# Antibody Fv variants against a RelE/ParE family toxin

The target is a type II toxin-antitoxin system RelE/ParE family toxin from Actinomycetes.

Target sequence, possibly a single domain: MSDAWTWHFNPDFDHVAAGLPLEVVSEVERLAEQLAVLGDTAAAAGRGSSHGDGLRTLDIFGGRGFFVYIAMDRMRMIFIVRVVWPH

Starting Fv, numbered sequentially along each chain: VH: QVQLVQSGAEVKKPGASVKVSCKASGYNLDGYGFNWVRQAPRQGLEWMGMILWKFGISRYAQKFKDRVTMTRDTSTSTVYMELSSLRSEDTAVYYCARRTVRPRSLVYTDYWGQGTLVTVSS VL: DIVMTQTPLSLSVTPGQPASISCRSSESLLNDKGLTYLYWYLHKPGQPPQLLIYLVSNRFSGVPDRFSGSGSGTDFTLKISRVEAEDVGVYYCMQSLYVPYTFGGGTKVEIK

Backbone model:
């Protein structure tokens, strides 16, 4: 297996990001690319979950919204599982 | 336009540490990271690690993991590489180099600093 | 670590003649999205390295069209269709699919 990481919306784009403004989706995607470059250090970029489940949170647009991701080391994948945009 | 300006040459004794700076200007740093690459005399190029500007988080080559720290200072648009427990084989020119962190197909390292000679001798 | 093997180690070229440099990686550099993370750099005397080719075959901005890259998987080639005096230096291939990123040993190109 390569050490290169990829990122994905989980379960898919429609469940996570459909209906969001294009600029919000673009910002999440831009940050997801950076998380994939960080690879095994990607979890350090976000703030942690209270339950040790590996979920991490990153703010977007200075805290006007955020997204939740998990770095799956064995799979070498970043999953974006939720985007919150209170408009 | 894009400039990466590194700190000046240094002479160190074995066991000491060195901290090389790299000041970036001429672009928005948020979409970029920095590789650190060195070249010992009569040797090829060796990647040491990288830091992503947005997060200030680094990824290191295993060879250097216990001795290298890469940081950034947002107020001065500067990244740093600190190498500790210096040995004579650490004598090299150290380069910082800008890398993209953009969506697919534009992944590369394009602009390099002028290099910083670090000499380790007793 | 991915070993990048370049041949030849040095190359002495008559001005205006072509040059070809080979690079072989110990693992495929193709990722699961169809991108191949192979790069070529030129390190001229007294200057920092400069990017020539990214992702196998894409010329970086400002690089003359006499430079071309090709290859796939583990085997890659840099070609200079007509070598000029300004092309003197050491050429390196580099991979950035696997950490640590690794360079080939370099190919020194000289004008004879």
């Amino acid at each position: 297996m390569s050490d290169a990481w990829t990122w994905h919306f989980n379960p898919d784009f429609d469940h996570v990001a459909a209906g969001l403004p294009l600029e919000v989706v673009s910002e999440v995607e831009r940050l997801a690319e950076q998380l994939a470059v960080l690879g095994d250090t990607a979890a350090a970029a976000g703030r942690g979950s209270s339950h040790g489940d590996g979920l991490r949170t990153l703010d977007i647009f200075g805290g006007r919204g955020f997204f939740v991701y998990i770095a799956m080391d064995r799979m070498r994948m970043i999953f974006i599982v939720r985007v919150v945009w209170p408009h | 336009q894009v400039q990466l300006v590194q700190s000046g040459a240094e002479v160190k004794k074995p066991g000491a540490s060195v901290k090389v700076s790299c000041k970036a200007s001429g672009y928005n740093l948020d979409g970029y990271g920095f590789n650190w690459v060195r070249q010992a005399p009569r040797q090829g190029l060796e990647w040491m690690g990288m830091i992503l500007w947005k997060f200030g988080i680094s990824r290191y080559a295993q060879k250097f993991k216990d001795r290298v720290t890469m940081t950034r200072d947002t107020s001065t648009s500067t990244v740093y590489m600190e190498l500790s427990s210096l040995r004579s084989e650490d004598t090299a020119v150290y380069y910082c180099a800008r890398r993209t962190v953009r969506p697919r197909s534009l992944v590369y390292t394009d602009y390099w600093g002028q290099g910083t000679l670090v000499t380790v001798s007793s | 670590d991915i070993v990048m093997t370049q041949t030849p180690l040095s190359l002495s070229v008559t001005p205006g003649q072509p040059a070809s440099i080979s690079c072989r990686s110990s693992e495929s550099l193709l990722n699961d999205k169809g991108l191949t993370y192979l790069y070529w750099y030129l390190h001229k005397p007294g200057q920092p390295p400069q990017l020539l080719i990214y992702l196998v075959s894409n010329r970086f901005s400002g690089v003359p069209d006499r430079f071309s890259g090709s290859g796939s998987g583990t085997d890659f080639t840099l070609k200079i269709s007509r070598v000029e005096a300004e092309d003197v230096g050491v050429y390196y291939c580099m991979q950035s699919l696997y950490v640590p990123y690794t360079f080939g040993g370099g190919t020194k190109v000289e004008i004879k």

All structures and binding changes described here are computed predictions, not laboratory measurements.

## The CDR-H3 and CDR-L3 contacts

The first trial changes VH Val101 to Gln, and predicted binding deteriorates sharply from the starting design. Val101 sits in CDR-H3 and rests against Glu33 and Gln34 on a target helix. With glutamine there, the Fv cannot be placed reliably on the target, so there are no new contacts to interpret. Although both target residues are polar, their side chains have hydrocarbon stems, which may suit a compact nonpolar partner.

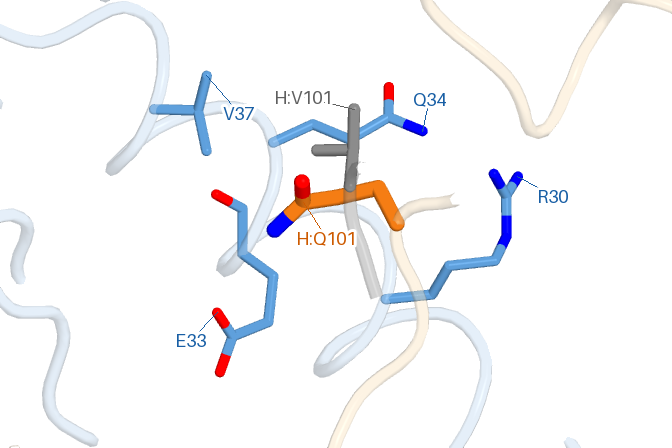
VH Val101 to Gln, with the old side chain in gray, the new one in orange, and target Arg30, Glu33, Gln34 and Val37 in blue. Dashes in these pictures mark polar contacts in a single prediction; the text goes by what most predictions agree on, which may be fewer bonds.

Under evaluation next is VL Tyr98 to Leu, and the variant is predicted to bind about as tightly as the current lead, still the starting design. This CDR-L3 tyrosine lies against target Ser2, whereas leucine meets Asp3 and Ala4. Elsewhere, VH Lys54 loses contact with target Leu31, and VH Arg59 loses its salt bridge to target Asp3. The target's N-terminal loop appears to accept either side chain, and the tyrosine is kept.

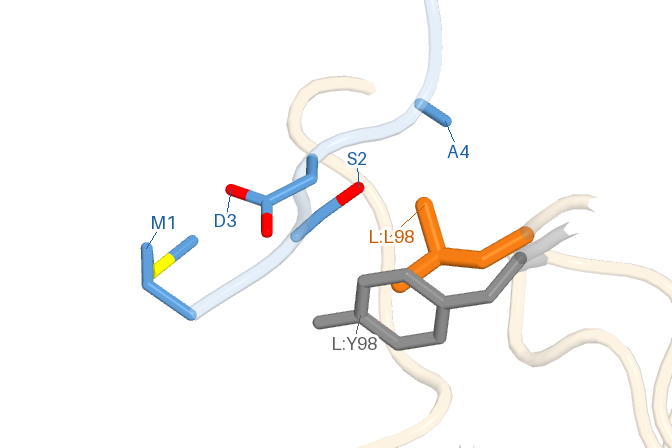
VL Tyr98 to Leu, beside target Met1, Ser2, Asp3 and Ala4.

## Positions across CDR-H2 and the CDR3 loops

When you change VH Ser58 to His, predicted affinity falls. Serine at this CDR-H2 position only grazes target Thr41. The variant makes a backbone hydrogen bond to that residue, while VL Asp32 gains contact with target Thr6 and VL Lys33 hydrogen bonds to the backbone of target Trp7. These additions do not explain the loss, a reminder that more contacts need not mean a better design.

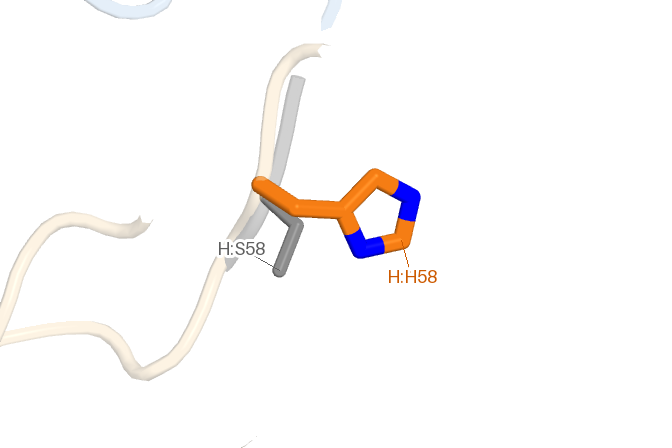
VH Ser58 to His, with no target residue close enough to be drawn.

The takeaway for VH Thr100 to Ser is that modelled binding holds steady. Neither residue keeps up a contact with the target, so removing a methyl group from this part of CDR-H3 plausibly costs little. The current lead retains threonine.

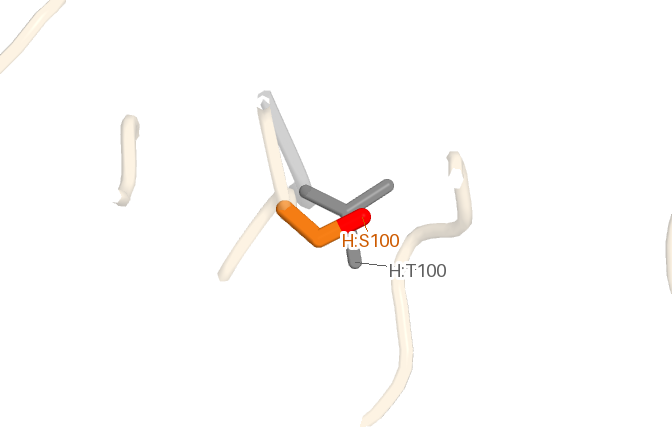
VH Thr100 to Ser, with no target residue within drawing range.

The next candidate is VL Val99 to Asn, which is expected to be about as tight a binder as the current lead. Valine in this CDR-L3 position just brushes target Asp3, and asparagine sits more fully against it. A polar amide is a reasonable neighbor for aspartate, but the closer contact brings no clear advantage and the substitution is not carried forward.

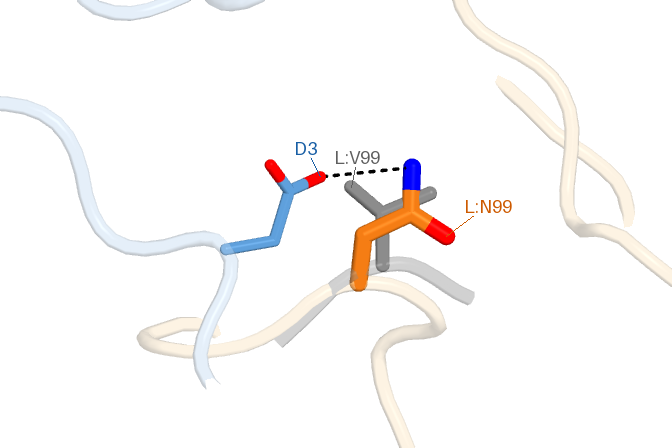
VL Val99 to Asn, next to target Asp3.

When VH Val101 to Ser goes into the Fv, computed affinity falls steeply. The valine's fit against target Glu33 and Gln34 gives way to a complex too uncertain to read. Serine is small where glutamine is long, yet both fare badly. This suggests that the missing nonpolar surface matters, and that crowding alone is not the problem.

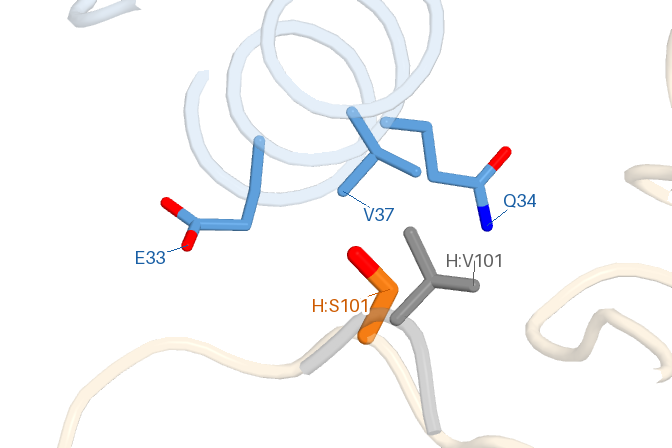
VH Val101 to Ser, with target Glu33, Gln34 and Val37.

For VH Ser58 to Arg, the result is a severe deterioration in predicted binding. Serine makes only a glancing contact with target Thr41, and the arginine variant has no dependable binding mode to compare with it. Both replacements tried here are much larger than serine, so bulk may disturb this stretch of CDR-H2, where the flanking VH Ile57 and Arg59 both engage the target.

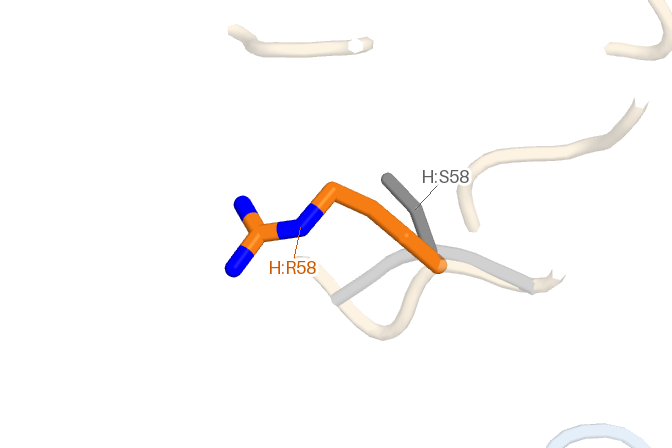
VH Ser58 to Arg, laid onto the earlier design's pose, with no target residue near enough to be drawn.

The substitution under test is VH Arg102 to Gly, and it yields a predicted tighter binder than the current lead. Arginine in this CDR-H3 position scarcely reaches target Glu33 and forms no salt bridge with it. Glycine has no persistent target contact, while VL Val99 settles against target Asp3. Glycine may let the loop adopt a better shape, or it may help to remove a positive charge near target Arg30. The contacts do not settle the cause. This variant becomes the current lead.

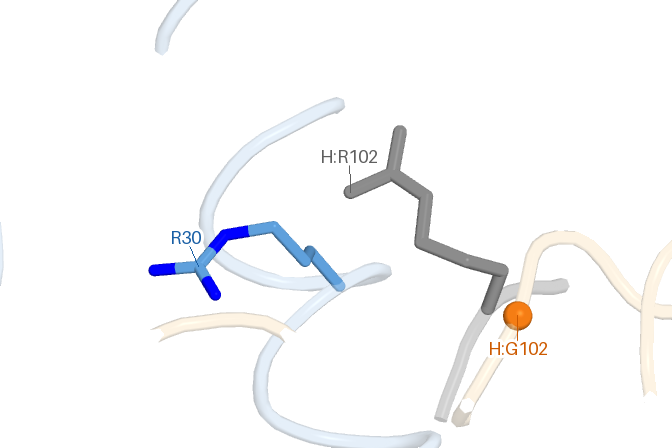
VH Arg102 to Gly, shown with target Arg30.

## The target helix around Gln34, Val37 and Leu38

When you change VH Val101 to Pro in this lead, predicted affinity drops a long way. Valine lies against target Glu33 and Gln34, but no trustworthy arrangement emerges with proline. Since proline is also small and nonpolar, those properties alone seem insufficient. Its ring restricts the backbone and removes the amide hydrogen, which could distort CDR-H3.

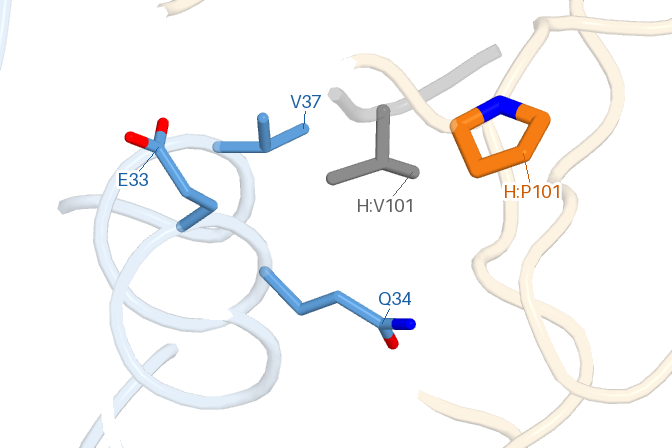
VH Val101 to Pro, laid onto the earlier design's pose, with target Glu33, Gln34 and Val37.

The takeaway for VH Arg59 to Val is that computed binding deteriorates greatly. In the current lead, this CDR-H2 arginine forms salt bridges with target Asp3 and Asp40, hydrogen bonds to the backbone of Val37 and Leu38, and leans on Leu38. The valine variant cannot be positioned with any certainty. Valine lacks the reach, charge and side-chain donors to link the end of the helix with those acidic residues, which probably accounts for the loss.

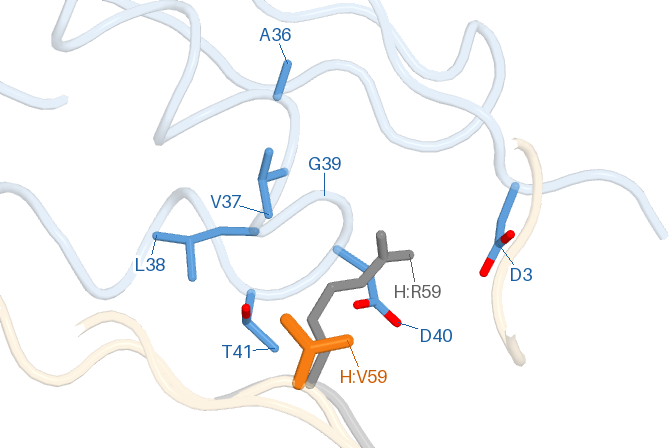
VH Arg59 to Val, laid onto the earlier design's pose, with target residues including Asp3, Val37, Leu38 and Asp40.

Next comes VH Ile57 to Ser, modelled as a far looser binder than the current lead. Isoleucine covers a nonpolar patch formed by target Leu38, Ala44 and Ala45. With serine, the placement of the Fv is unresolved. A short side chain bearing a hydroxyl is likely a poor match for that surface, because it buries little of it and finds no side chain there to hydrogen bond with.

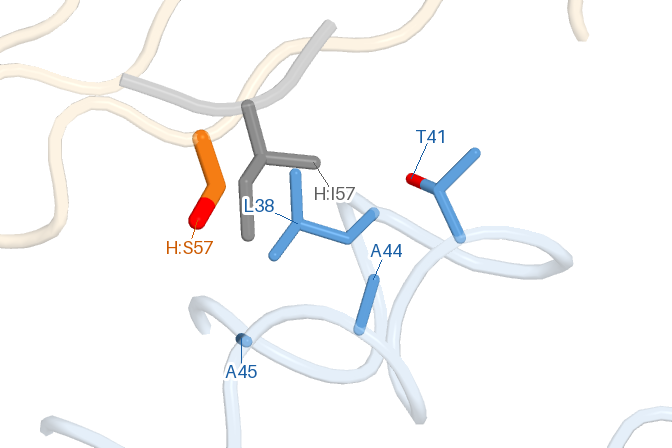
VH Ile57 to Ser, facing target Leu38, Thr41, Ala44 and Ala45.

When VH Arg99 to Met is introduced, predicted affinity rises. Arginine at this CDR-H3 position presses against target Val37, which methionine only skims. However, VH Val101 now extends its contact to that valine, VH Ser105 makes a backbone hydrogen bond to target Glu33, and the salt bridge from VH Asp30 to target Arg30, seen in the starting design, reappears. VL Val99 loses its packing with target Asp3. Removing a charge beside a nonpolar target residue may help the whole loop seat on the helix. Met99 joins Gly102 in the current lead.

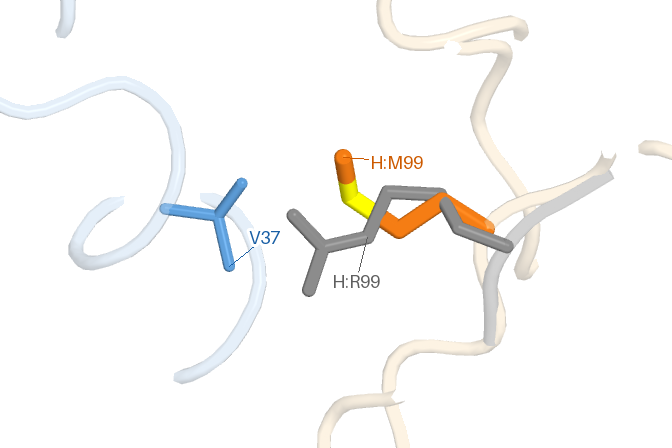
VH Arg99 to Met, beside target Val37.

For VH Val101 to His, the finding is that modelled binding deteriorates heavily. Valine now spans target Glu33, Gln34 and Val37, while histidine keeps only Gln34. VH Asp30 loses its salt bridge to target Arg30 and its backbone hydrogen bond to Gln34, and VH Leu52 comes away from target Val37. New contacts from VH Gly31, Met50 and Val107, to target Gln34, Val37 and Glu33 respectively, do not compensate. The larger, more polar ring seems unable to reproduce valine's fit.

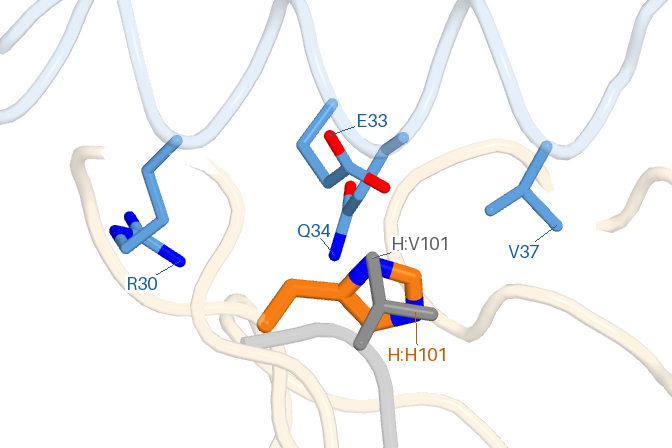
VH Val101 to His, with target Arg30, Glu33, Gln34 and Val37.

The following trial evaluates VH Val107 to Arg, and the variant is predicted to bind more tightly than the current lead. Both residues make only marginal contact with target Val37 from CDR-H3. Elsewhere, VH Met50 gains contact with target Val37, VH Arg59 regains its salt bridge to target Asp3, and VL Ile2 in the framework meets target Ser2. VH Asp30 gives up its links to target Arg30 and Gln34. The arginine's own contacts do not explain the gain, so its effect may be indirect. Arg107 is carried forward with Met99 and Gly102.

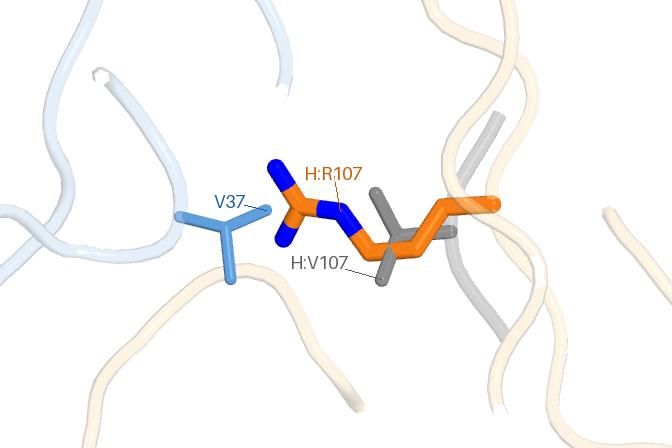
VH Val107 to Arg, near target Val37.

## The VH loops along the helix and VL at the N-terminus

When you change VH Tyr32 to Lys, expected affinity holds. This CDR-H1 tyrosine lightly touches target Gln34, and lysine finds no lasting partner. The salt bridge between VH Asp30 and target Arg30 returns, and VH Ser58 makes a backbone hydrogen bond to target Thr41. The aromatic ring appears to contribute little, but lysine offers no net benefit and is not adopted.

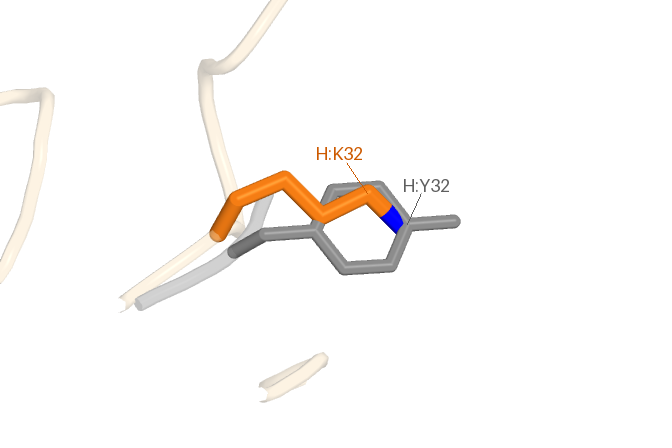
VH Tyr32 to Lys, with no target residue close enough to appear.

The takeaway for VH Leu52 to Val is that predicted binding stays about level. Leucine in CDR-H2 contacts target Gln34, Val37 and Leu38, and the shorter valine keeps Gln34 and Leu38. Here too, VH Asp30 pairs with target Arg30 and the backbone of VH Ser58 bonds to target Thr41. A smaller aliphatic side chain apparently preserves enough of the fit. Leucine stays in the current lead.

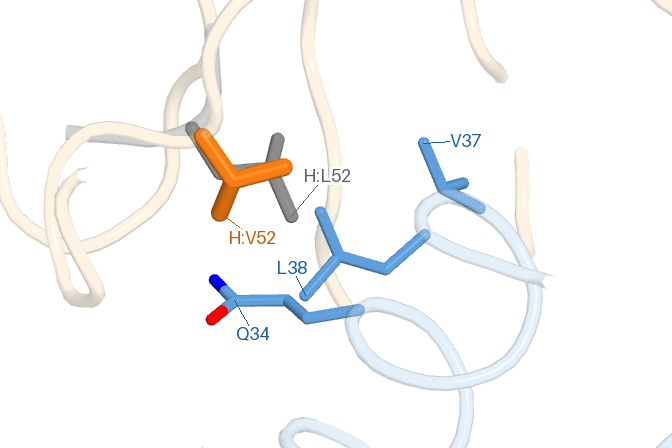
VH Leu52 to Val, against target Gln34, Val37 and Leu38.

Under evaluation now is VH Gly102 to Arg, which restores the starting residue and gives a predicted looser binder than the current lead. Both residues merely graze target Glu33, and VH Arg107 gains closer contact with target Val37, so the contacts leave the decline unexplained. The result does agree with the earlier trial at this position: glycine is preferred both before and after Met99 and Arg107 are added, and it stays.

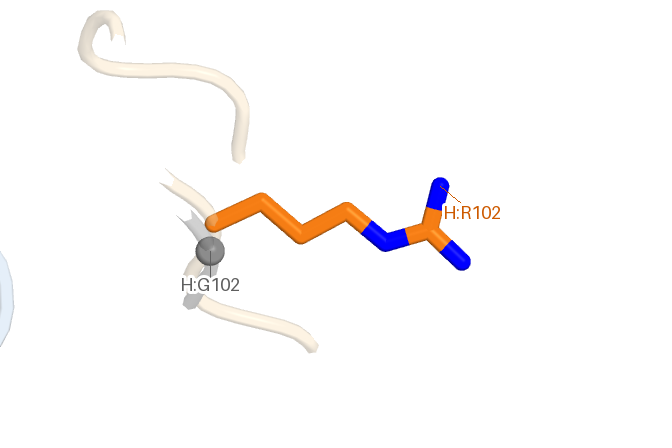
VH Gly102 to Arg, with no target residue near enough to be shown.

When VL Leu97 to Arg is put into the Fv, computed affinity is essentially unchanged. Leucine in CDR-L3 rests on target Ala4, while arginine only brushes Asp3 and Ala4, without forming a salt bridge. VH Met50 picks up contact with target Leu38, and VH Pro103 with target Arg30. Placing a positive charge near an aspartate is evidently not enough here, and leucine is retained.

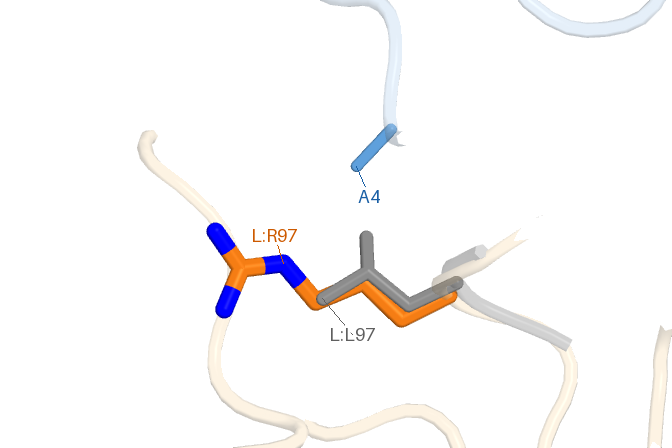
VL Leu97 to Arg, beside target Ala4.

## The interface as a whole

The best design in the series carries VH Arg99 to Met, Arg102 to Gly and Val107 to Arg. Its predicted binding is far better than that of the starting design, and its interface is modelled with confidence.

Its sequence: VH: QVQLVQSGAEVKKPGASVKVSCKASGYNLDGYGFNWVRQAPRQGLEWMGMILWKFGISRYAQKFKDRVTMTRDTSTSTVYMELSSLRSEDTAVYYCARMTVGPRSLRYTDYWGQGTLVTVSS VL: DIVMTQTPLSLSVTPGQPASISCRSSESLLNDKGLTYLYWYLHKPGQPPQLLIYLVSNRFSGVPDRFSGSGSGTDFTLKISRVEAEDVGVYYCMQSLYVPYTFGGGTKVEIK

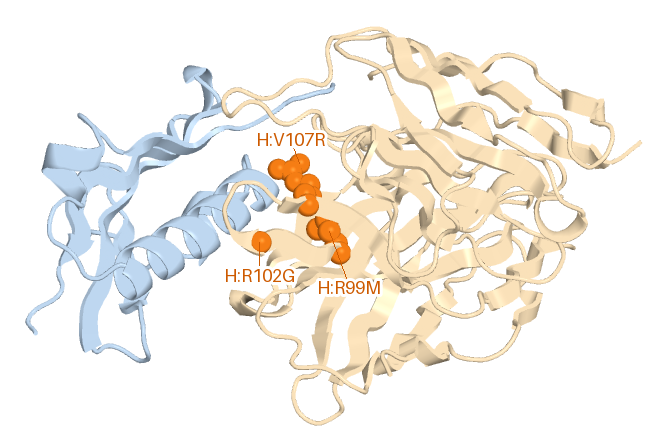
The whole final complex, with the target in pale blue, the Fv in pale orange and the side chains that differ from the start as orange spheres.

The predictions favor a binder that covers the target helix from Glu33 to Leu38, and the adjoining Ala44 and Ala45, with well-fitted nonpolar side chains. VH position 101 calls for compact, branched valine, with Gln, Ser, Pro and His all far worse. VH position 57 favors hydrophobic isoleucine over serine, and VH position 52 accepts leucine or valine. VH Phe55 also lies on this surface, though no trial tests it. The main polar anchor is VH Arg59, long and positively charged, which reaches target Asp3, Asp40 and the backbone at the end of the helix.

Around those positions, the predictions favor uncharged methionine at VH 99, glycine at VH 102 and arginine at VH 107. All three have little direct contact with the target, and arginine's effect depends on where it sits, so there is no simple rule about charge in CDR-H3. VL positions 97 to 99 along the target's N-terminus tolerate the substitutions tried, as do VH 32 and 100. The changes to avoid, on these predictions, are replacing VH Val101, shortening VH Ile57 to a polar residue, giving up the reach and charge of VH Arg59, adding bulk at VH Ser58 and returning arginine to VH 102.